# Designing an antibody Fv against potassium transporter TrkA

Target, potassium transporter TrkA: MAGQVPITETPLPGIGTQYTLSTTAGRAISVVAGRDGVRRIAFYNVDDPDACGPGVRLTRAEALALAELLAED

Starting Fv, heavy then light chain, each numbered sequentially: VH: EVQLVESGGGLVQPGGSLRLSCAASGYTFDSYAINWVRQAPGKGLEWVGDILILFDIINYNQNFKDRFTISRDKSKNTAYLQMNSLRAEDTAVYYCARIDYFSPPGHIPFYWGQGTLVTVSS VL: DIQMTQSPSSLSASVGDRVTITCRASESLIFDGTIVLNWFQQKPGKAPKLLIYSVSKLESGVPSRFSGSGSGTDFTLTISSLQPEDFATYYCHQMVSYPRAFGQGTKVEIK

Predicted structure:
């Protein structure tokens, strides 16, 4: 998967910004980057996003660690 | 089309509790919040709180934070307002309003229910 | 917390009049370069209805006699030629920060 994957950015006034990545399998990953430094991640089916479980709340340090893990070969 | 139906209003004595429901129908968008707004008889609109549905990010008007709790049931597309320790001044029509956030940002649709009356009286 | 103050609290006008309602915020309503100020119309016994979003953008189905303007902290709703169905209460509303807030309302009555 080289090159750019489309990411939707949605401003959330008073909260931060929501970023959404869609996959080819009909699923999505959304991240809320709060202005307080907290990151929240949710994984869901595009057809029924409200059925997902609670998102995972990450500190900034946890988010950086996750990013490092995802970038490993 | 998005439709919102509030329920759970009624007459309650001071110190009592009620749970209001806001049932939504329709397709989900990129992101949306359910807001609770109340209006006392002859008075203006007062924001109570909201919930960003996908992430359960909840914010309150501080005047209510100790007595009111906002939650949701993901499987039923329903938001709740739990009201405890009710006082006469809590008498109002309670509205829910769905606010959709889009990308690119611009149009911010507001969908209002018709309201449910809560009367707090001896 | 951002205080929202409308002026006047009420007014009487005749059909065909130009009506102007002001809304002042105690702090700037800019979020990421966008002003998040809305106007609602409410008729007795009914839920509010969105008229204008983002200061000046008309909601779908809202007549062009409604317009909004303003900057930073000072905002105006204008009805260029008042119609019988425009007699209502109007609220400004900010979504730039928490807590969200409405103005106290401006009641427009028939003269």
């Amino acid at each position: 998967m080289a090159g750019q994957v489309p990411i939707t950015e949605t401003p959330l006034p008073g909260i931060g910004t929501q970023y959404t990545l869609s996959t080819t399998a009909g699923r999505a990953i959304s991240v809320v980057a709060g202005r307080d430094g907290v990151r929240r991640i949710a994984f869901y089916n595009v057809d029924d996003p409200d059925a997902c479980g609670p998102g995972v709340r990450l500190t900034r340090a946890e988010a950086l660690a996750l990013a490092e893990l995802l970038a490993e070969d | 089309e998005v439709q919102l139906v509030e329920s759970g209003g009624g007459l309650v004595q001071p110190g009592g509790s009620l749970r209001l429901s806001c049932a939504a129908s329709g397709y989900t968008f990129d992101s949306y919040a359910i807001n609770w707004v109340r209006q006392a008889p002859g008075k203006g609109l007062e924001w109570v709180g909201d919930i960003l549905i996908l992430f359960d990010i909840i914010n309150y008007n501080q005047n209510f934070k100790d007595r009111f709790t906002i939650s949701r049931d993901k499987s039923k597309n329903t938001a709740y307002l739990q009201m405890n320790s009710l006082r006469a001044e809590d008498t109002a029509v309670y509205y829910c309003a769905r606010i959709d956030y889009f990308s690119p940002p611009g149009h911010i649709p507001f969908y209002w229910g018709q309201g449910t009356l809560v009367t707090v009286s001896s | 917390d951002i205080q929202m103050t409308q002026s006047p609290s009420s007014l009487s006008a005749s059909v065909g009049d130009r009506v102007t309602i002001t809304c002042r915020a105690s702090e700037s309503l800019i979020f990421d370069g966008t002003i998040v100020l809305n106007w609602f119309q409410q008729k007795p016994g009914k839920a509010p209805k969105l008229l204008i979003y983002s200061v000046s953008k008309l909601e779908s189905g809202v007549p062009s006699r409604f317009s909004g303007s303003g900057s930073g902290t000072d905002f105006t709703l204008t009805i260029s030629s008042l119609q019988p169905e425009d007699f209502a209460t109007y609220y400004c509303h900010q979504m730039v920060s928490y807590p969200r807030a409405f103005g106290q309302g401006t009641k427009v009555e028939i003269k």

Every structure and effect on binding here is a computed prediction, presumably reasonable but never measured.

## Variant 1

Problem: Changing heavy-chain serine 31 to isoleucine and light-chain phenylalanine 31 to tyrosine improves on the parent, the best design so far. Agree or disagree?

Solution: Disagree; predicted binding is worse, so the starting design remains the parent. Heavy-chain Ile31 rests against target Gln18, where serine made a hydrogen bond. Light-chain Tyr31 keeps the ring's contacts and adds hydrogen bonds to the backbone of target Leu12 and Gly16. Isoleucine's greasy bulk may suit its polar neighbour poorly.

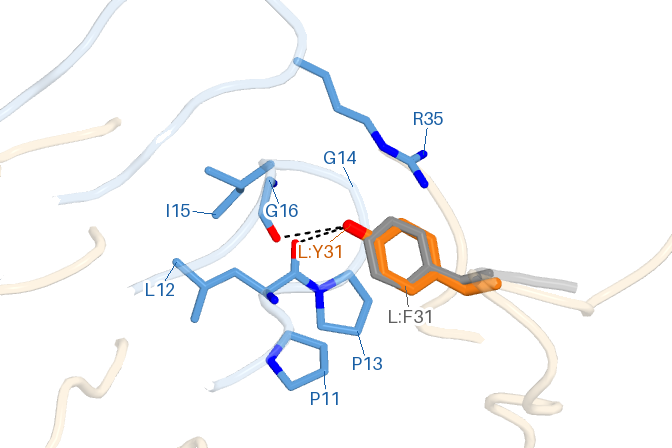
Light-chain phenylalanine 31 to tyrosine near target Leu12, Gly16 and Arg35, with the old side chain gray, the new one orange and target residues blue. In every panel, a dashed line is a polar contact in that particular model; the description keeps to bonds found in a majority of the models.

## Variant 2

Problem: My budget covers only improvements. Does changing heavy-chain leucine 54 to isoleucine and heavy-chain serine 103 to tyrosine qualify?

Solution: It doesn't; predicted binding falls sharply. In the parent, Leu54 lies against target Tyr44 and Cys52, and Ser103 hydrogen-bonds to the backbone of target Glu9. Altered branching or a large ring might fit badly, but the variant cannot be placed reliably.

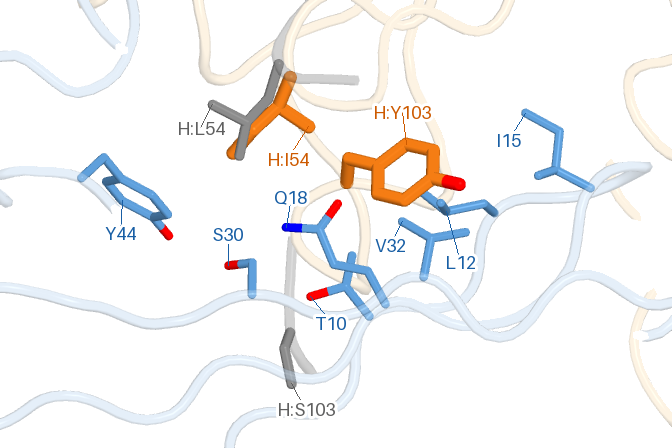
Heavy-chain leucine 54 to isoleucine and serine 103 to tyrosine, overlaid on the parent's pose near target Thr10 and Tyr44.

## Variant 3

Problem: Will the target be held less tightly after changing heavy-chain isoleucine 57 to glutamine and light-chain aspartate 32 to tryptophan?

Solution: Yes, far less tightly in the prediction. The parent's Ile57 sits against target Ile15 and Arg40, while its Asp32 only grazes target Arg35. Glutamine may weaken a hydrophobic contact and tryptophan may crowd the edge, though the variant's position is too uncertain to tell.

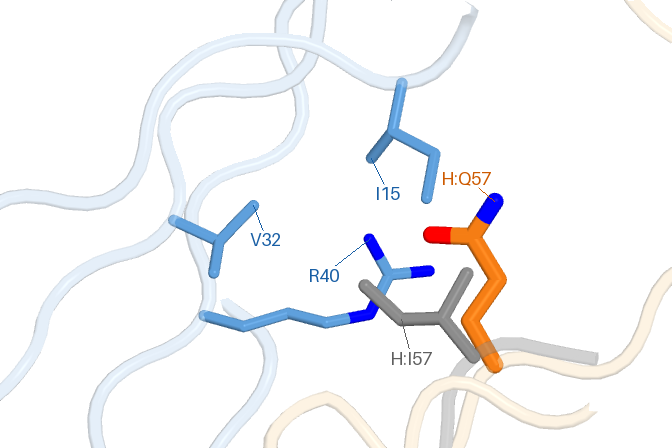
Heavy-chain isoleucine 57 to glutamine, overlaid on the parent's pose near target Ile15, Val32 and Arg40.

## Variant 4

Problem: Changing heavy-chain tyrosine 32 to serine and heavy-chain serine 103 to isoleucine leaves binding about equal. True or false?

Solution: False; modelled binding is much worse, and no dependable pose emerges. The parent's Tyr32 both leans on and hydrogen-bonds to target Asp50, a reach serine probably lacks. Isoleucine's side chain cannot copy the Ser103 bond to target Glu9. Either change could be responsible.

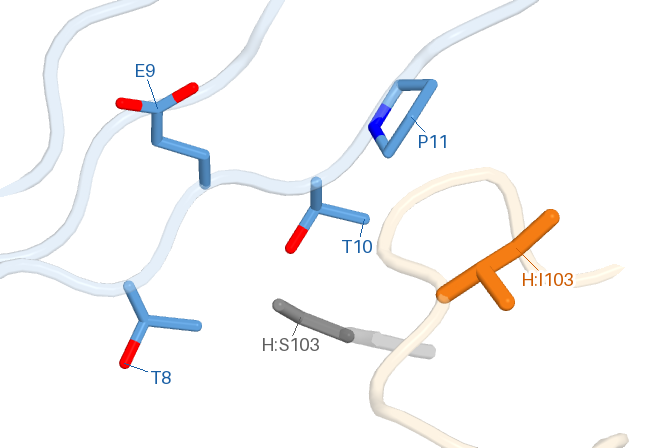
Heavy-chain serine 103 to isoleucine, overlaid on the parent's pose near target Glu9 and Thr10.

## Variant 5

Problem: Changing heavy-chain isoleucine 57 to glutamate and light-chain aspartate 32 to isoleucine makes a better binder. Agree or disagree?

Solution: Disagree; it is predicted to bind worse. Heavy-chain Glu57 forms salt bridges with target Arg40 and Arg57, and light-chain Ile32 meets target Pro11. However, the pose shifts. Despite some further new contacts, heavy-chain Ser31 loses its bond to target Gln18 and heavy-chain Leu54 leaves target Tyr44. The charge pairing apparently does not repay the rearrangement.

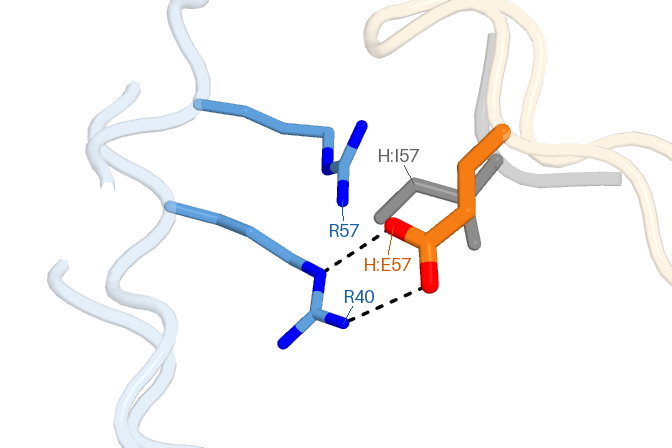
Heavy-chain isoleucine 57 to glutamate near target Arg40 and Arg57, with the parent overlaid on the new pose.

## Variant 6

Problem: I can fund only tighter binders. Does changing heavy-chain phenylalanine 55 to methionine and heavy-chain tyrosine 101 to serine qualify?

Solution: It doesn't; computed binding drops steeply. The parent's Phe55 covers the target strands at Ser30 to Val32 and Arg40 to Ala42, while its Tyr101 lies on target Leu12 and Pro13. Removing both rings plausibly sacrifices broad packing surfaces, although there is no trustworthy pose to confirm this.

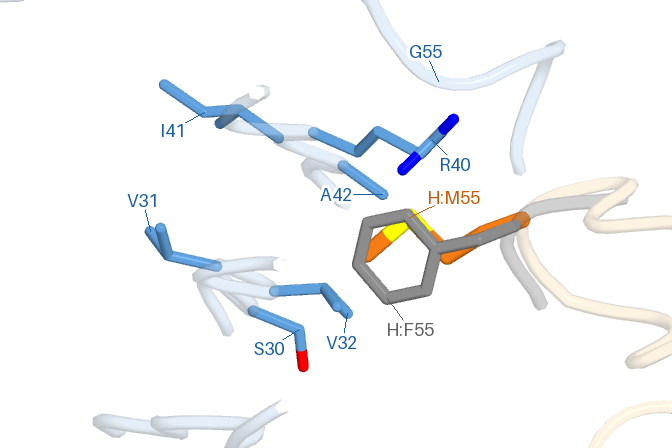
Heavy-chain phenylalanine 55 to methionine near target Val32, Arg40 and Ala42.

## Variant 7

Problem: Will binding loosen after changing heavy-chain aspartate 30 to threonine and light-chain phenylalanine 31 to tyrosine?

Solution: No, it is predicted to tighten, and both changes carry forward. Heavy-chain Asp30 made a backbone hydrogen bond to target Gln18. Thr30 instead bonds to target Asp50 and the Pro49 backbone, while heavy-chain Tyr32 lets go of that aspartate. Light-chain Tyr31 hydrogen-bonds to target Arg35. Since variant 1 has the same tyrosine, the heavy chain accounts for their difference, perhaps partly by shedding a negative charge near target Asp50.

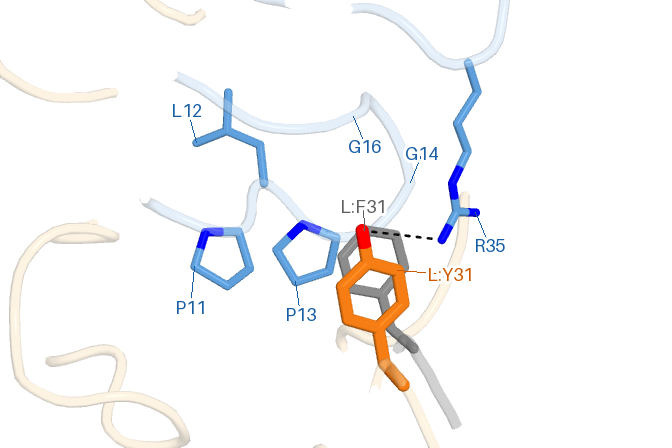
Light-chain phenylalanine 31 to tyrosine near target Pro13 and Arg35.

## Variant 8

Problem: A variant changing heavy-chain tyrosine 101 to valine and light-chain tyrosine 98 to valine binds about as well as the new parent. True or false?

Solution: False; it is expected to bind worse. Heavy-chain Val101 loses tyrosine's hold on target Leu12 and Pro13. Light-chain Val98 still touches target Gly14 but no longer Ile15. Valine seems too short to cover this stretch.

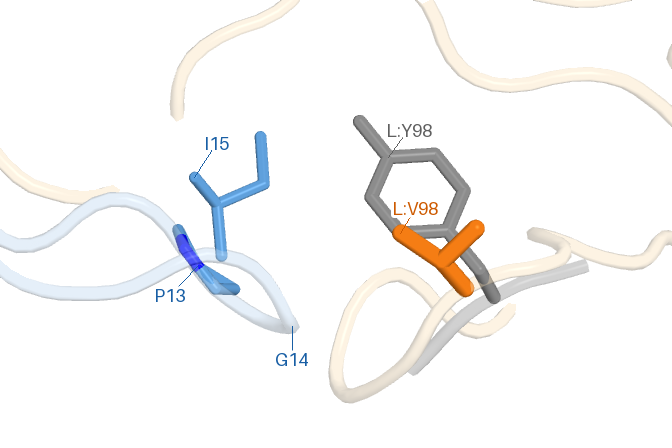
Light-chain tyrosine 98 to valine near target Gly14 and Ile15.

## Variant 9

Problem: Changing heavy-chain phenylalanine 29 to serine and heavy-chain isoleucine 57 to leucine beats the parent. Agree or disagree?

Solution: Agree; predicted binding improves, making this the parent. Heavy-chain Ser29 loses a backbone bond to target Asp50, and neighbouring Thr30 trades that aspartate for target Gln18, Tyr44 and closer packing with Pro49. Heavy-chain Leu57 keeps contact with target Arg40 but not Ile15. Neither changed residue gains contacts, so the benefit may come from the loop resettling.

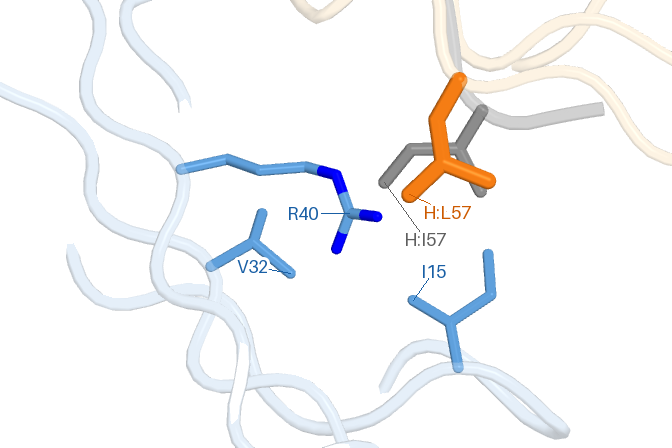
Heavy-chain isoleucine 57 to leucine near target Ile15, Val32 and Arg40.

## Variant 10

Problem: Only gains fit my budget. Does changing heavy-chain leucine 52 to proline and light-chain arginine 100 to tyrosine make the cut?

Solution: It doesn't; modelled binding is far weaker, with the pose unresolved. The parent's Leu52 only brushes the target, but proline could distort its loop. Replacing light-chain Arg100 also removes the side chain that hydrogen-bonds to the backbone of target Pro13.

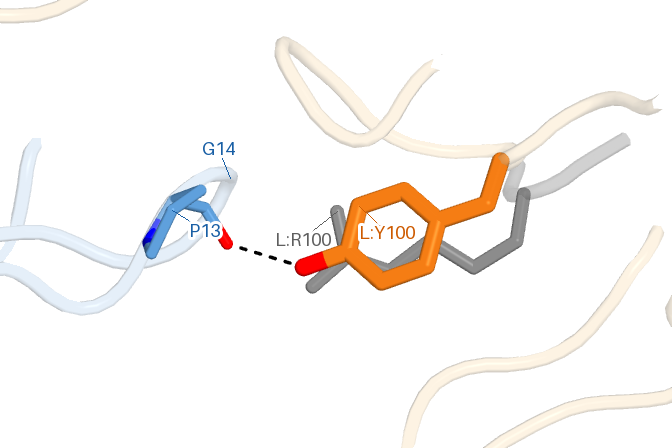
Light-chain arginine 100 to tyrosine near target Pro13 and Gly14.

## Variant 11

Problem: Will the grip weaken after changing heavy-chain phenylalanine 55 to tyrosine and heavy-chain leucine 57 to phenylalanine?

Solution: Yes, greatly, according to the prediction. Heavy-chain Tyr55 keeps its packing and bonds to target Gln18, while Phe57 adds contact with target Ile15. Elsewhere, heavy-chain Thr28 leaves target Pro49, and Thr30 loses its backbone bond to target Gln18. Crowding is possible, but the contacts hardly explain so large a fall.

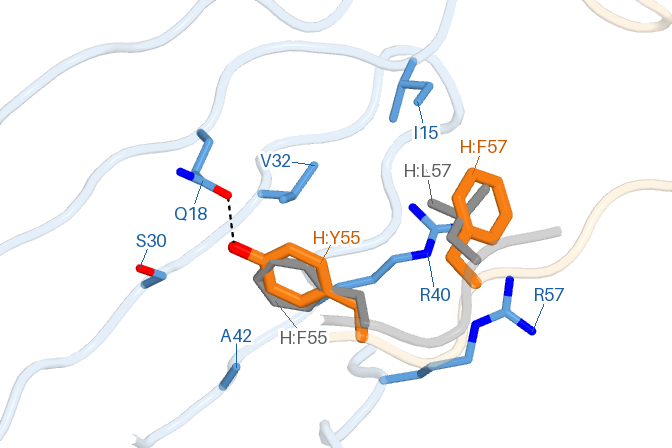
Heavy-chain phenylalanine 55 to tyrosine and leucine 57 to phenylalanine near target Ile15, Gln18 and Arg40.

## Variant 12

Problem: Changing light-chain tyrosine 31 to phenylalanine and light-chain valine 96 to alanine makes little difference. True or false?

Solution: True; computed binding is about equal, and the parent stays. Light-chain Phe31 loses the hydroxyl's bonds to the backbone of target Leu12 and Gly16 but lies against more of that stretch. Light-chain Ala96 retains the bond to target Gly14, which runs between backbones and so probably does not need valine.

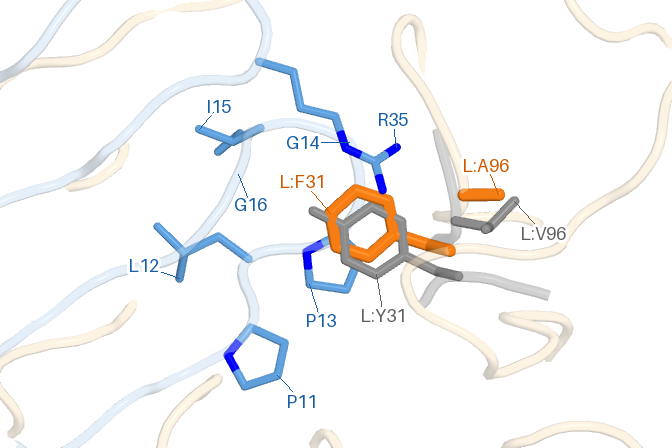
Light-chain tyrosine 31 to phenylalanine and valine 96 to alanine near target Leu12, Gly14 and Gly16.

## Variant 13

Problem: Changing heavy-chain threonine 30 to proline and heavy-chain serine 103 to proline gives a better binder. Agree or disagree?

Solution: Agree; it is predicted to bind better, and both prolines are kept. Heavy-chain Pro30 preserves threonine's contacts with target Gln18, Tyr44 and Pro49. Heavy-chain Ser103 has no stable contact in this parent, whereas Pro103 meets target Thr8. Heavy-chain Leu57 also reaches target Ile15. The prolines may stiffen their loops in useful shapes, though neither is tested alone.

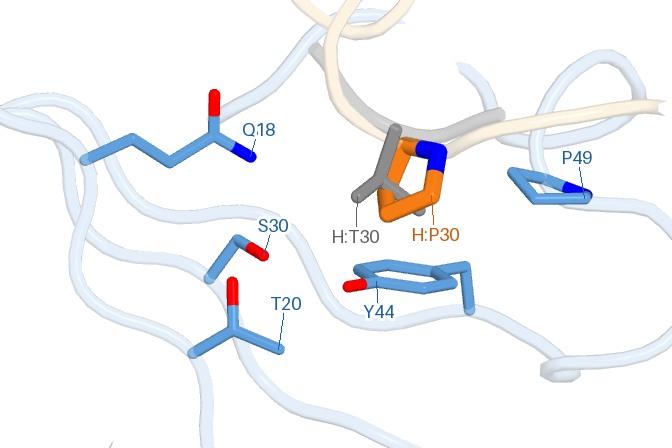
Heavy-chain threonine 30 to proline near target Gln18, Tyr44 and Pro49.

## Variant 14

Problem: I pay only for improved binding. Does changing heavy-chain leucine 54 to phenylalanine and light-chain tyrosine 98 to lysine qualify?

Solution: It doesn't; predicted binding plunges. Heavy-chain Leu54 nestles among target Ala42, Tyr44, Pro49 and Cys52, but Phe54 retains only the cysteine, suggesting a poor fit. Light-chain Lys98 merely skims target Gly14 and Ile15, which tyrosine covered. Heavy-chain Tyr32, back on target Asp50 in the parent, loses it again.

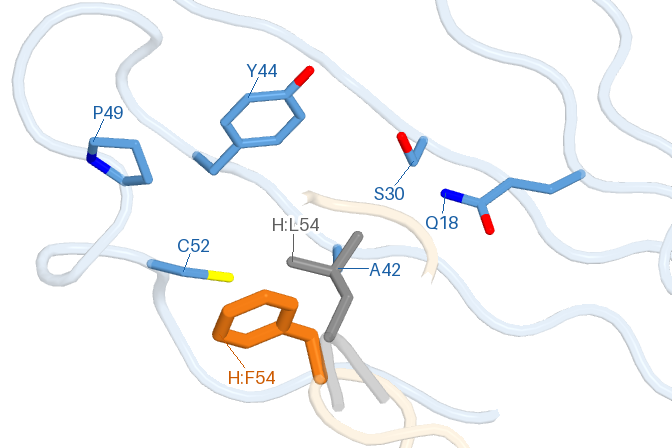
Heavy-chain leucine 54 to phenylalanine near target Ala42, Tyr44, Pro49 and Cys52.

## Variant 15

Problem: Will the target be bound less tightly after changing heavy-chain serine 31 to alanine and light-chain tyrosine 31 to phenylalanine?

Solution: No, about as tightly in the model, so the parent stays. Heavy-chain Ala31 gives up the hydrogen bond to target Gln18. Light-chain Phe31 loses its bonds too, but still covers target Leu12, Pro13 and Arg35. Both hydroxyls appear dispensable, perhaps because water offers similar bonds.

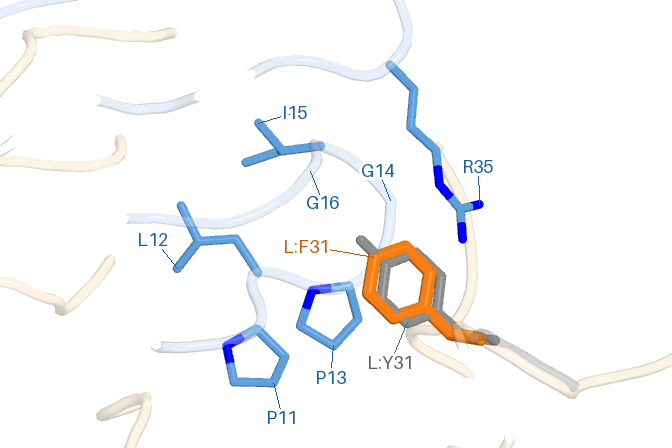
Light-chain tyrosine 31 to phenylalanine near target Leu12, Pro13 and Arg35.

## Variant 16

Problem: Changing heavy-chain phenylalanine 55 to tyrosine and light-chain tyrosine 31 to tryptophan roughly matches the parent. True or false?

Solution: True; expected binding is about level, and neither change is kept. Heavy-chain Tyr55 retains most of its packing and bonds to target Gln18 and Ser30. Light-chain Trp31 exchanges hydrogen bonds for wider coverage of target Leu12 to Gly16. Tyr55 being tolerated here casts suspicion on Phe57 in variant 11, although the parents differ.

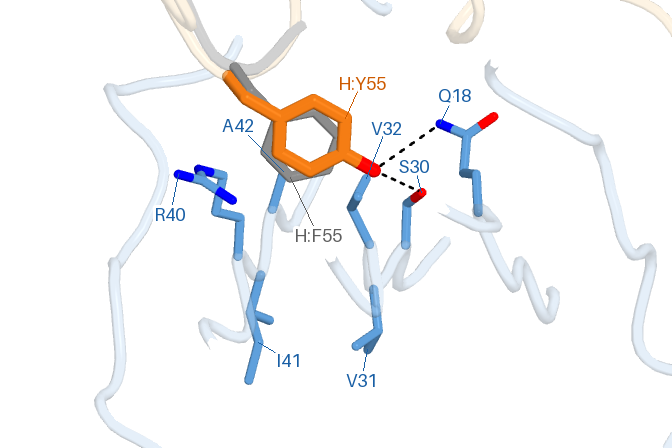
Heavy-chain phenylalanine 55 to tyrosine near target Gln18, Ser30 and Val32.

## What the target wants

The best design is variant 13, predicted to bind far better than the start, with a confidently modelled interface. It carries heavy-chain Ser29, Pro30, Leu57 and Pro103, plus light-chain Tyr31.

Its sequence: VH: EVQLVESGGGLVQPGGSLRLSCAASGYTSPSYAINWVRQAPGKGLEWVGDILILFDLINYNQNFKDRFTISRDKSKNTAYLQMNSLRAEDTAVYYCARIDYFPPPGHIPFYWGQGTLVTVSS VL: DIQMTQSPSSLSASVGDRVTITCRASESLIYDGTIVLNWFQQKPGKAPKLLIYSVSKLESGVPSRFSGSGSGTDFTLTISSLQPEDFATYYCHQMVSYPRAFGQGTKVEIK

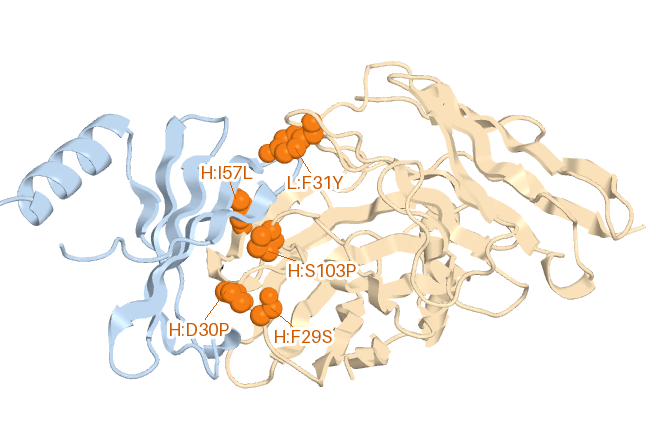
The whole final complex, with the target pale blue, the binder pale orange and side chains that differ from the start as orange spheres.

Over the target's strands, the predictions favor closely fitted hydrophobic heavy-chain residues: leucine at 54 by target Tyr44, phenylalanine or tyrosine at 55 over target Val32 and Ala42, and leucine at 57 by target Ile15 and Arg40.

Around target Leu12 to Gly16, they favor rings: heavy-chain Tyr101, light-chain Tyr98, and tyrosine, phenylalanine or tryptophan at light-chain 31. Light-chain Arg100 and the backbone of light-chain 96 supply hydrogen bonds there. Elsewhere they favor compact, uncharged residues at heavy-chain 29 to 31 and 103, with heavy-chain Tyr32 reaching target Asp50.

Because changes come in pairs, individual blame remains an inference. Still, the predictions discourage stripping away the contacting rings, reshaping heavy-chain Leu54, placing polar or aromatic residues at heavy-chain 57, adding bulk at heavy-chain 31 or 103, and combining proline at heavy-chain 52 with the loss of light-chain Arg100.